The target was a protein-tyrosine-phosphatase from Planococcaceae.

Target sequence: MTMSRTTYEPLIDGKVYMGGIDAIEEAYEKENIDQFFDLRGSKDELPHDKSVDASLRDGNEVEDLRDAATRMKEALEEGKTIYFHCNTGRGRTGAMAAALLMELGEVETVEEAMERAKEARDVVSIRPNFEEALQTMYPKK

Starting nanobody, numbered sequentially along the chain: EVQLVESGGGLVQTGDSLRLSCAASGSKRIFPQVAWFRQAPGKQRELVARVAFLDKTTYADFAKVRFTISRDTAKQTVYLQMSSLRPEDTAVYYCAVDLSFELYWGQGTQVTVSS

Predicted structure:
């Protein structure tokens, strides 16, 4: 599982990427990333010139997911290619992928969104607090 | 900030076709989602069709066979091609776009289908 830090996958090929913190330089070179979003709950410094802080904090999951999704959607509206990550690209990264797919209209339900996130990156493992936040943001019906 | 102007509505006969257009101005951004809604007198506004970020389309059941939504991102224009129109399609048709988590609506264009 330490290997997940060094890998990344497209969520939306050519536009949206996700992965571990140690895959940033490879993604920057290969995919021409315009902006990185650092989802780690706390951090001393950002890992790249093009990084912005987009923390997903325990206990503030809904608001933080909404804020991050807003900023990512704005970047995409400007035609930017983006990359989001936590440390390993598994938990917070998976939750963010699911939220973004919902916001872009690519999926209809949280269950579908989480399934698509895991299909794109098989190490995704969304923690229960973030899954609960997603259900609050996108209730059935 | 974003202004939407619908056009192409009018009075037509049962069985006719119409093409509605919606021109967006005030932003050069890529709209993550675009849609057409309609509102008949005394009824709530209802979704007709929607286009998602990667151009996945979704249609209301009444529209699936007879209507086609499309967009031209370069021209900032959204279209609704309507075929085999029926009197129950009579409504004001509104385009809507999603930008920065706000929905922007046009003023609407009237479609009236006579027997």
């Amino acid at each position: 599982m330490t290997m997940s830090r060094t890998t990344y996958e497209p969520l939306i090929d050519g536009k949206v990427y996700m992965g571990g913190i140690d895959a940033i330089e490879e993604a920057y070179e290969k995919e021409n990333i315009d902006q990185f979003f650092d989802l780690r709950g706390s951090k001393d410094e950002l890992p790249h010139d093009k990084s912005v802080d987009a923390s997903l904090r325990d206990g503030n999951e809904v608001e933080d997911l909404r804020d991050a999704a807003t900023r990512m959607k704005e970047a995409l509206e400007e035609g930017k290619t983006i990359y989001f990550h936590c440390n390993t690209g598994r938990g917070r990264t998976g939750a963010m992928a699911a939220a973004l797919l919902m916001e872009l209209g690519e999926v209809e339900t949280v269950e579908e969104a989480m399934e698509r996130a895991k299909e794109a990156r098989d190490v995704v493992s969304i923690r229960p607090n973030f899954e609960e936040a997603l259900q609050t943001m996108y209730p059935k019906k | 900030e974003v202004q939407l102007v619908e056009s192409g509505g009018g009075l037509v006969q049962t069985g006719d076709s119409l093409r509605l257009s919606c021109a967006a101005s005030g932003s050069k951004r890529i709209f993550p989602q675009v849609a057409w809604f309609r509102q008949a007198p005394g009824k709530q506004r209802e979704l007709v069709a929607r286009v998602a970020f990667l151009d996945k389309t979704t249609y209301a059941d009444f529209a699936k066979v007879r209507f086609t939504i499309s967009r031209d991102t370069a021209k900032q224009t959204v279209y609704l091609q309507m075929s085999s129109l029926r009197p129950e399609d009579t409504a004001v048709y509104y385009c809507a776009v999603d930008l920065s988590f706000e929905l922007y609506w046009g003023q609407g264009t009237q479609v009236t289908v006579s027997s």

All structures and outcomes came from computation, not from experiment.

The first variant carried I30Y in the binder's CDR1, where isoleucine lay against the target's helical E77 and shared a backbone hydrogen bond with it. Predicted affinity fell. No reliable pose emerged, so poor accommodation of the larger ring was only a guess. The starting design remained the current lead.

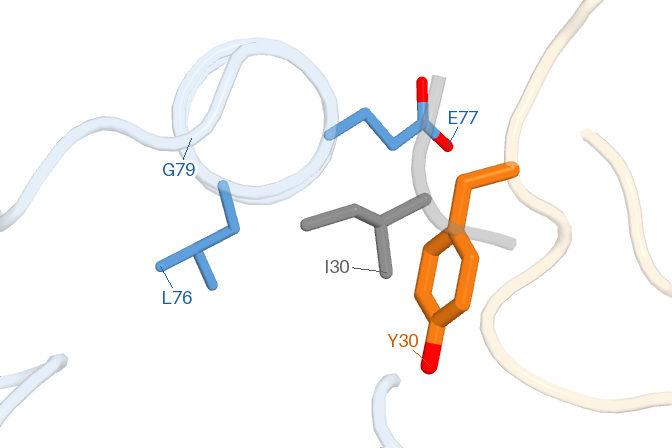
I30Y near target L76, E77 and G79, with the old side chain gray, the new one orange and target residues blue. Throughout, dashed lines are the polar contacts of just the one model drawn; only those that persist from model to model count as bonds in the text.

L54S, in CDR2, replaced a leucine that touched target I12 and E106 and hydrogen-bonded to E106 through its backbone. The modelled interaction became much stronger. Serine kept that bond and added another to E106, suggesting that a small hydroxyl suited this acidic loop better than a hydrophobic branch. Nearby, binder R50 and A52 gained contacts with the loop, although K56 lost its salt bridge to target E108 and approached the like-charged R116. This variant became the current lead.

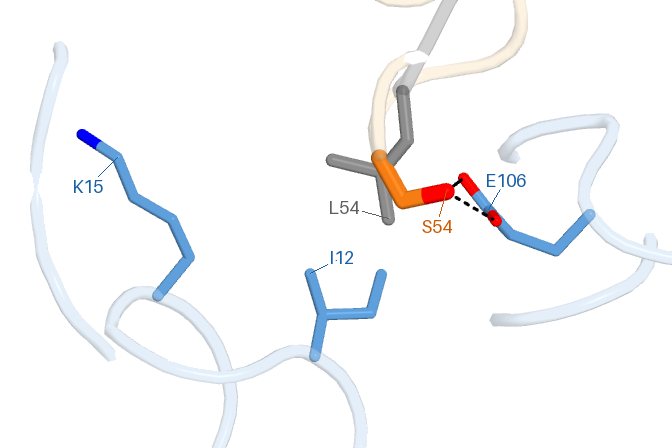
L54S with target I12, K15 and E106.

In CDR3, F101S removed a ring that rested on target A69, T70, K73 and E103. The variant came out ahead in the prediction. Serine only grazed the target, and binder R29 lost its salt bridge to E78, while K56 moved away from target R116. The contacts did not clearly explain the gain, though the ring may have fitted this largely polar patch poorly. F101S joined L54S in the current lead.

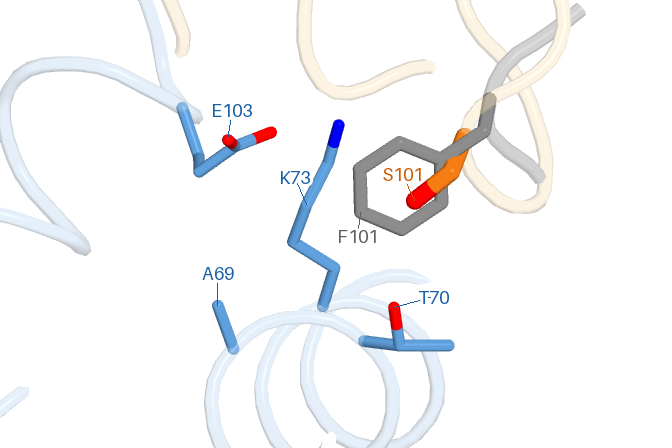
F101S with target A69, T70, K73 and E103.

R29H altered a CDR1 arginine that lay along target E77 and formed a salt bridge with it. Predicted affinity dropped sharply. Histidine hardly reached E77, probably being too short and too weakly charged to replace arginine. Binder K56 also lost a salt bridge that it made with target E112 in the current lead.

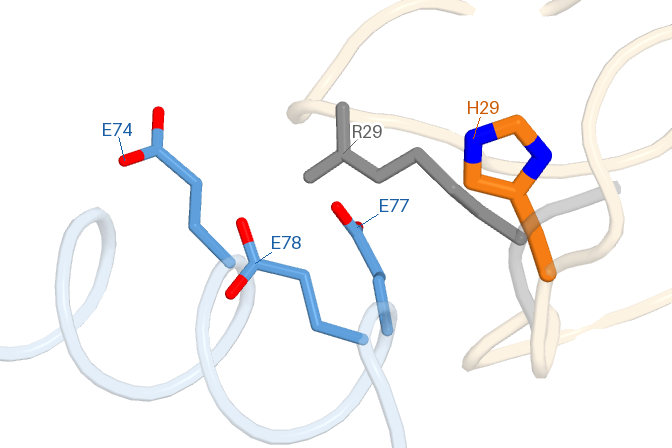
R29H with target E74, E77 and E78.

R29E reversed the charge of the same E77 partner. The predicted effect was negative. Glutamate still touched E77 but placed its charge near both E77 and E78 on the target, which likely caused repulsion. The K56 bridge to target E112 was again absent.

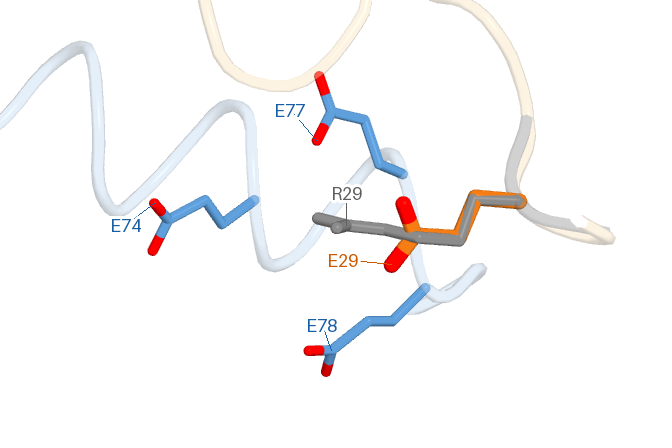
R29E with target E74, E77 and E78.

With I30S, a small polar residue replaced the binder isoleucine that lay against target E77. The modelled interaction weakened. The backbone hydrogen bond survived but the packing did not. Together with the tyrosine result, this suggested a preference for a medium-sized hydrophobic side chain.

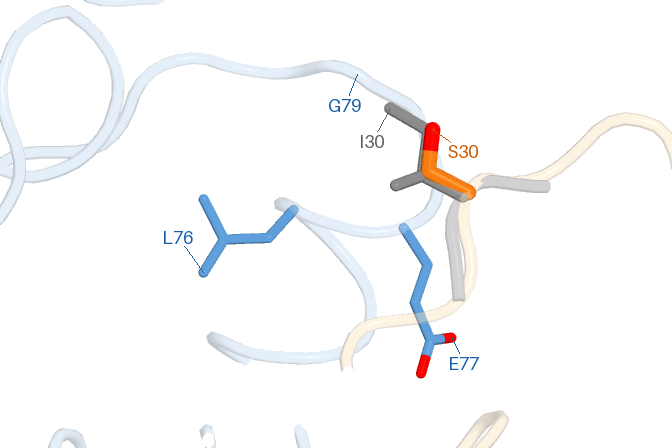
I30S with target L76, E77 and G79.

P32K exchanged the CDR1 proline that sat against target K73 and E77. It came out far behind in the prediction. Lysine formed a salt bridge to E77 and touched target L104, but lost the K73 contact. The new charge pair apparently could not replace proline's compact fit or its restraint on the loop.

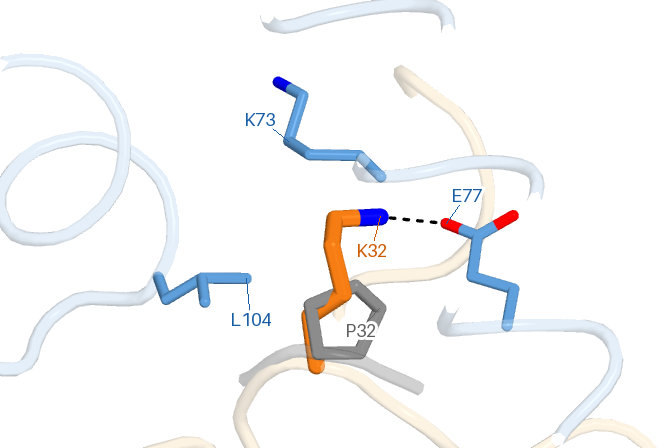
P32K with target K73, E77 and L104.

R29K kept the positive charge of the arginine that bridged to target E77. Predicted affinity declined. Lysine touched E77 without forming the bridge, while binder K56 lost target E112 and neared R116. All three substitutions at position 29 had lost the E77 bridge, suggesting that arginine's reach and broad guanidinium group mattered beyond charge alone.

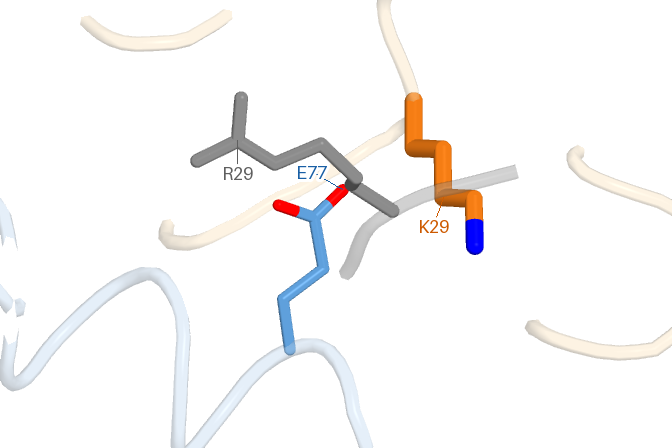
R29K with target E77, the old binder laid onto the new pose.

T58N changed a CDR2 threonine that only brushed E108 in the target loop. The modelled interaction stayed about the same. Asparagine gained a hydrogen bond to E108, perhaps worth little more than the bonds to water it displaced. The substitution was not kept.

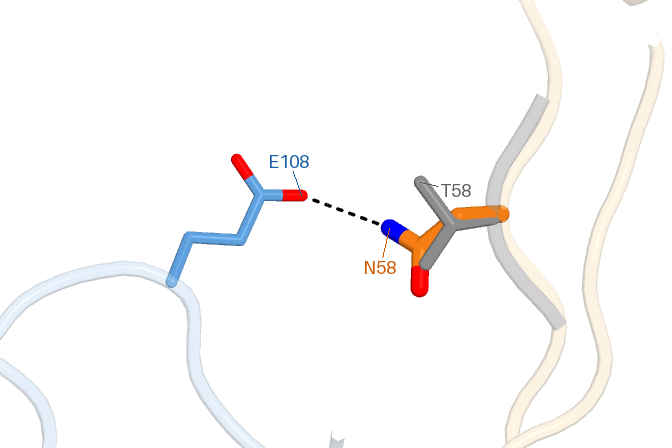
T58N with target E108.

T58K put a positive charge in place of that light contact with target E108. The predicted effect was neutral. Lysine packed against E108 and formed a salt bridge, but binder K56 lost its bridge to target E112 and approached R116. These changes may have cancelled, and the current lead kept threonine.

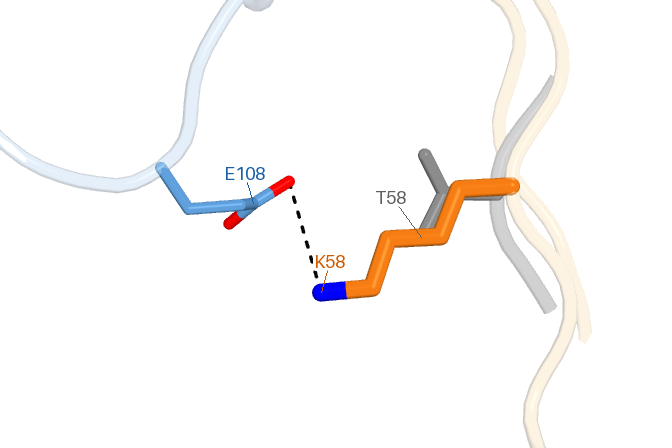
T58K with target E108.

L99N replaced a CDR3 leucine that leaned on target E77. The modelled interaction grew much weaker. Asparagine scarcely touched E77, and the bridge from binder K56 to target E112 disappeared. Leucine had probably covered the nonpolar stem of the glutamate, a role for which a shorter, polar side chain was poorly suited.

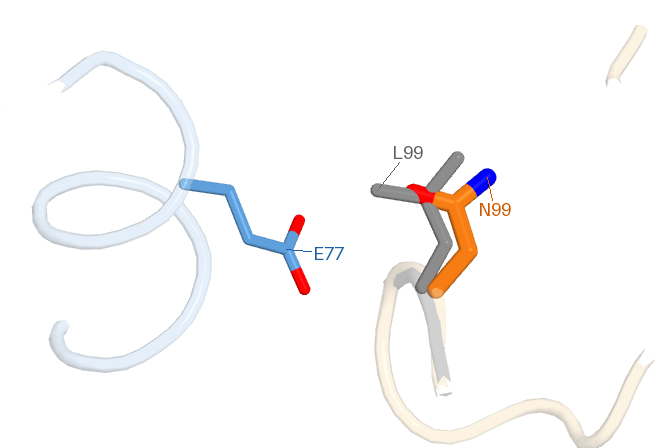
L99N with target E77.

S54K substituted the binder serine that made two hydrogen bonds to target E106. Predicted affinity fell steeply. The model gave no dependable pose, leaving the cause uncertain, though lysine may have been too long for the site.

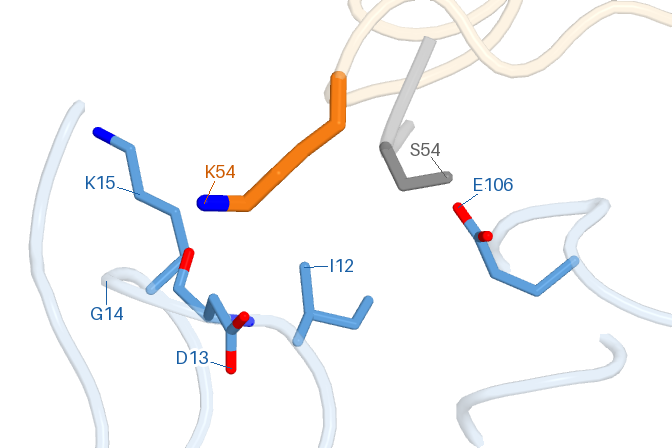
S54K with target I12, D13, G14, K15 and E106, the variant laid onto the earlier design's pose.

In CDR1, Q33V removed a glutamine that hydrogen-bonded to the backbone of target E103 and touched L104 and G105. The variant came out level in the prediction. Valine kept only the L104 contact, and binder R50 lost its hydrogen bond to G105. Those bonds may have contributed little, or valine's hydrophobic contact may have compensated. Glutamine stayed.

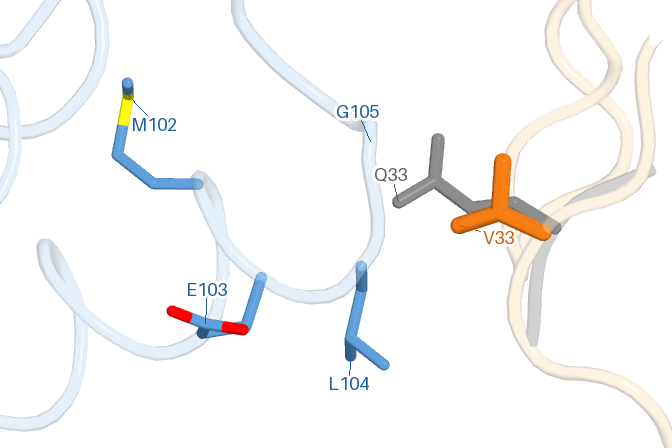
Q33V with target M102, E103, L104 and G105.

S54R placed arginine where binder serine bonded twice to target E106. The predicted effect was strongly negative. As with lysine, no trustworthy pose was found. A charge complementary to E106 seemed insufficient when carried on a long side chain.

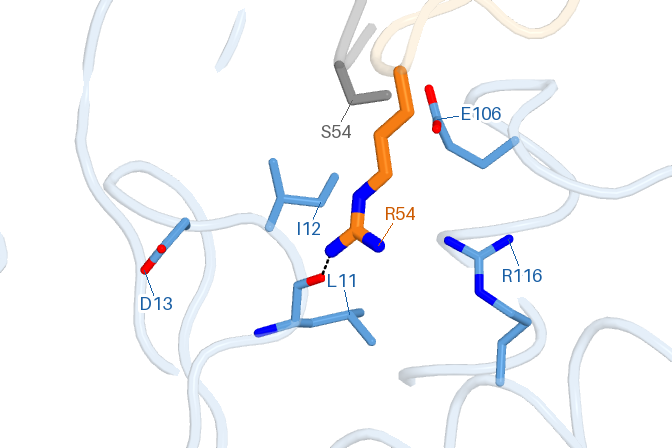
S54R with target L11, I12, D13, E106 and R116.

S54G removed the side chain of that same E106 partner. The modelled interaction got weaker. Glycine kept only the backbone hydrogen bond to target E106. This suggested that the hydroxyl contributed beyond serine's small size, although added loop flexibility could also have played a part.

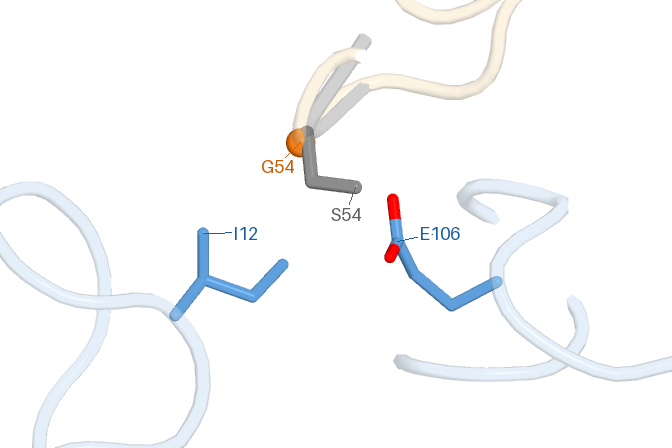
S54G with target I12 and E106.

T58F introduced an aromatic ring where binder threonine lightly met target E108. Predicted affinity rose. Phenylalanine packed against E108, while binder K56 lost its hydrogen bond to the E106 backbone and its salt bridge to E112. A broad nonpolar face may have covered the glutamate's stem more effectively than asparagine or lysine. The gain also suggested that the K56 bridge was dispensable. T58F was carried into the current lead.

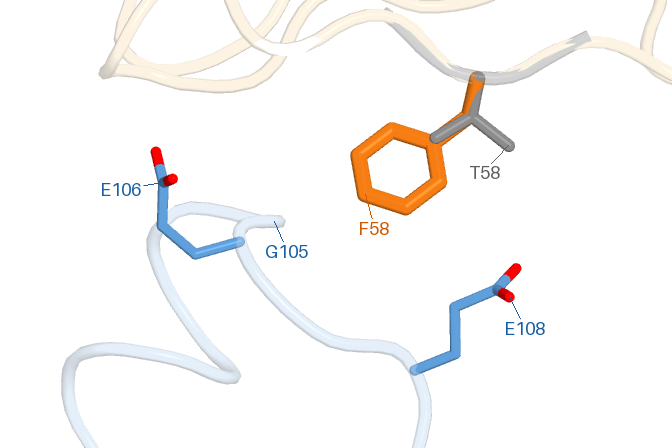
T58F with target G105, E106 and E108.

F53I changed a CDR2 phenylalanine that touched target I12, K15, L76 and L104 and made backbone hydrogen bonds to L104 and E106. Predicted affinity was essentially unchanged. Isoleucine retained only the K15 contact and the E106 bond, and binder Q33 and A52 also lost contacts. However, K56 regained its bonds to target E106 and E112, and F58 reached E106, possibly offsetting the losses. Phenylalanine was retained.

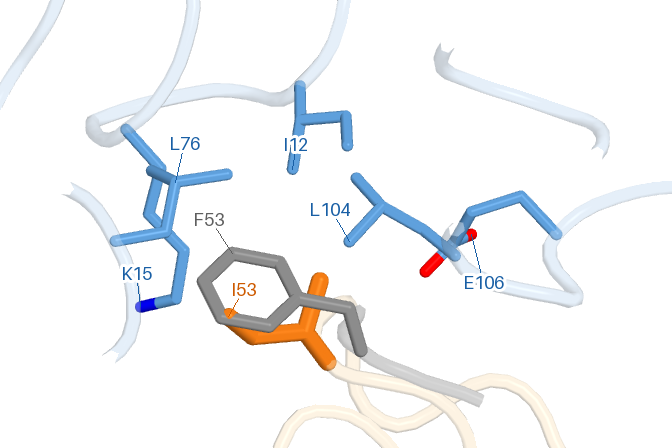
F53I with target I12, K15, L76, L104 and E106.

S54Y put a hydroxyl on a large ring in place of the serine bonded to target E106. The variant finished well behind in the prediction. Tyrosine touched target I12 and kept only the backbone bond to E106, much as leucine had. Binder S100 gained a hydrogen bond to target E77, but this apparently did not make up for losing serine's well-placed hydroxyl.

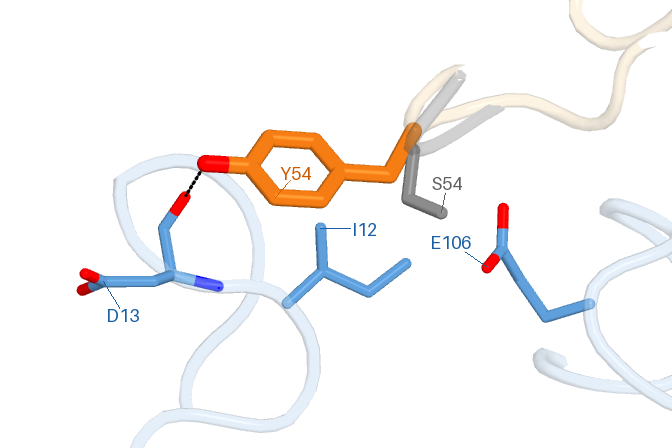
S54Y with target I12, D13 and E106.

The best design combined L54S, F101S and T58F. Its modelled interaction was much stronger than that of the starting nanobody, and its interface was predicted with confidence.

Final sequence: EVQLVESGGGLVQTGDSLRLSCAASGSKRIFPQVAWFRQAPGKQRELVARVAFSDKTFYADFAKVRFTISRDTAKQTVYLQMSSLRPEDTAVYYCAVDLSSELYWGQGTQVTVSS

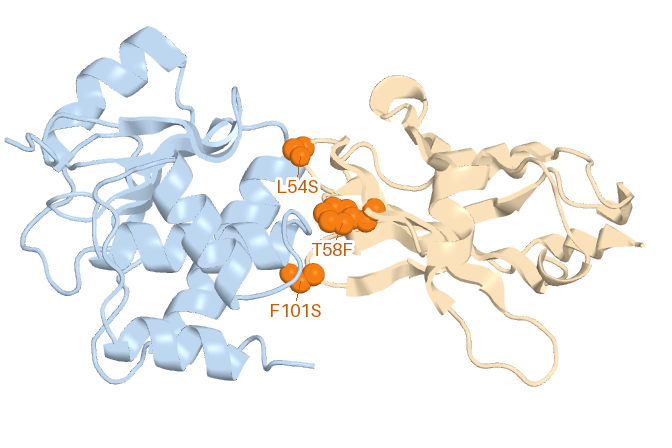
The final complex, with the target pale blue, the binder pale orange and the side chains that differ from the start shown as orange spheres.

The predictions favored a binder that held two acidic regions of the target. Around helical E77, they favored arginine at binder position 29 for the salt bridge, with I30, P32 and L99 providing compact nonpolar packing. Binder D98 paired with target K73 but was never varied. At position 101, serine was preferred to phenylalanine.

Along the target stretch from L104 to E108, the predictions favored serine at binder position 54 to hydrogen-bond with E106, and phenylalanine at 58 to cover E108, which also paired with the untested binder R50. Positions 33 and 53 tolerated valine and isoleucine, respectively. The changes to avoid were long or bulky side chains at 54, tyrosine at 30, loss of R29, and polar or charged replacements for the residues packed around E77. An added salt bridge or hydrogen bond did not reliably raise predicted affinity, and seemed to help only when the side chain also fitted its site.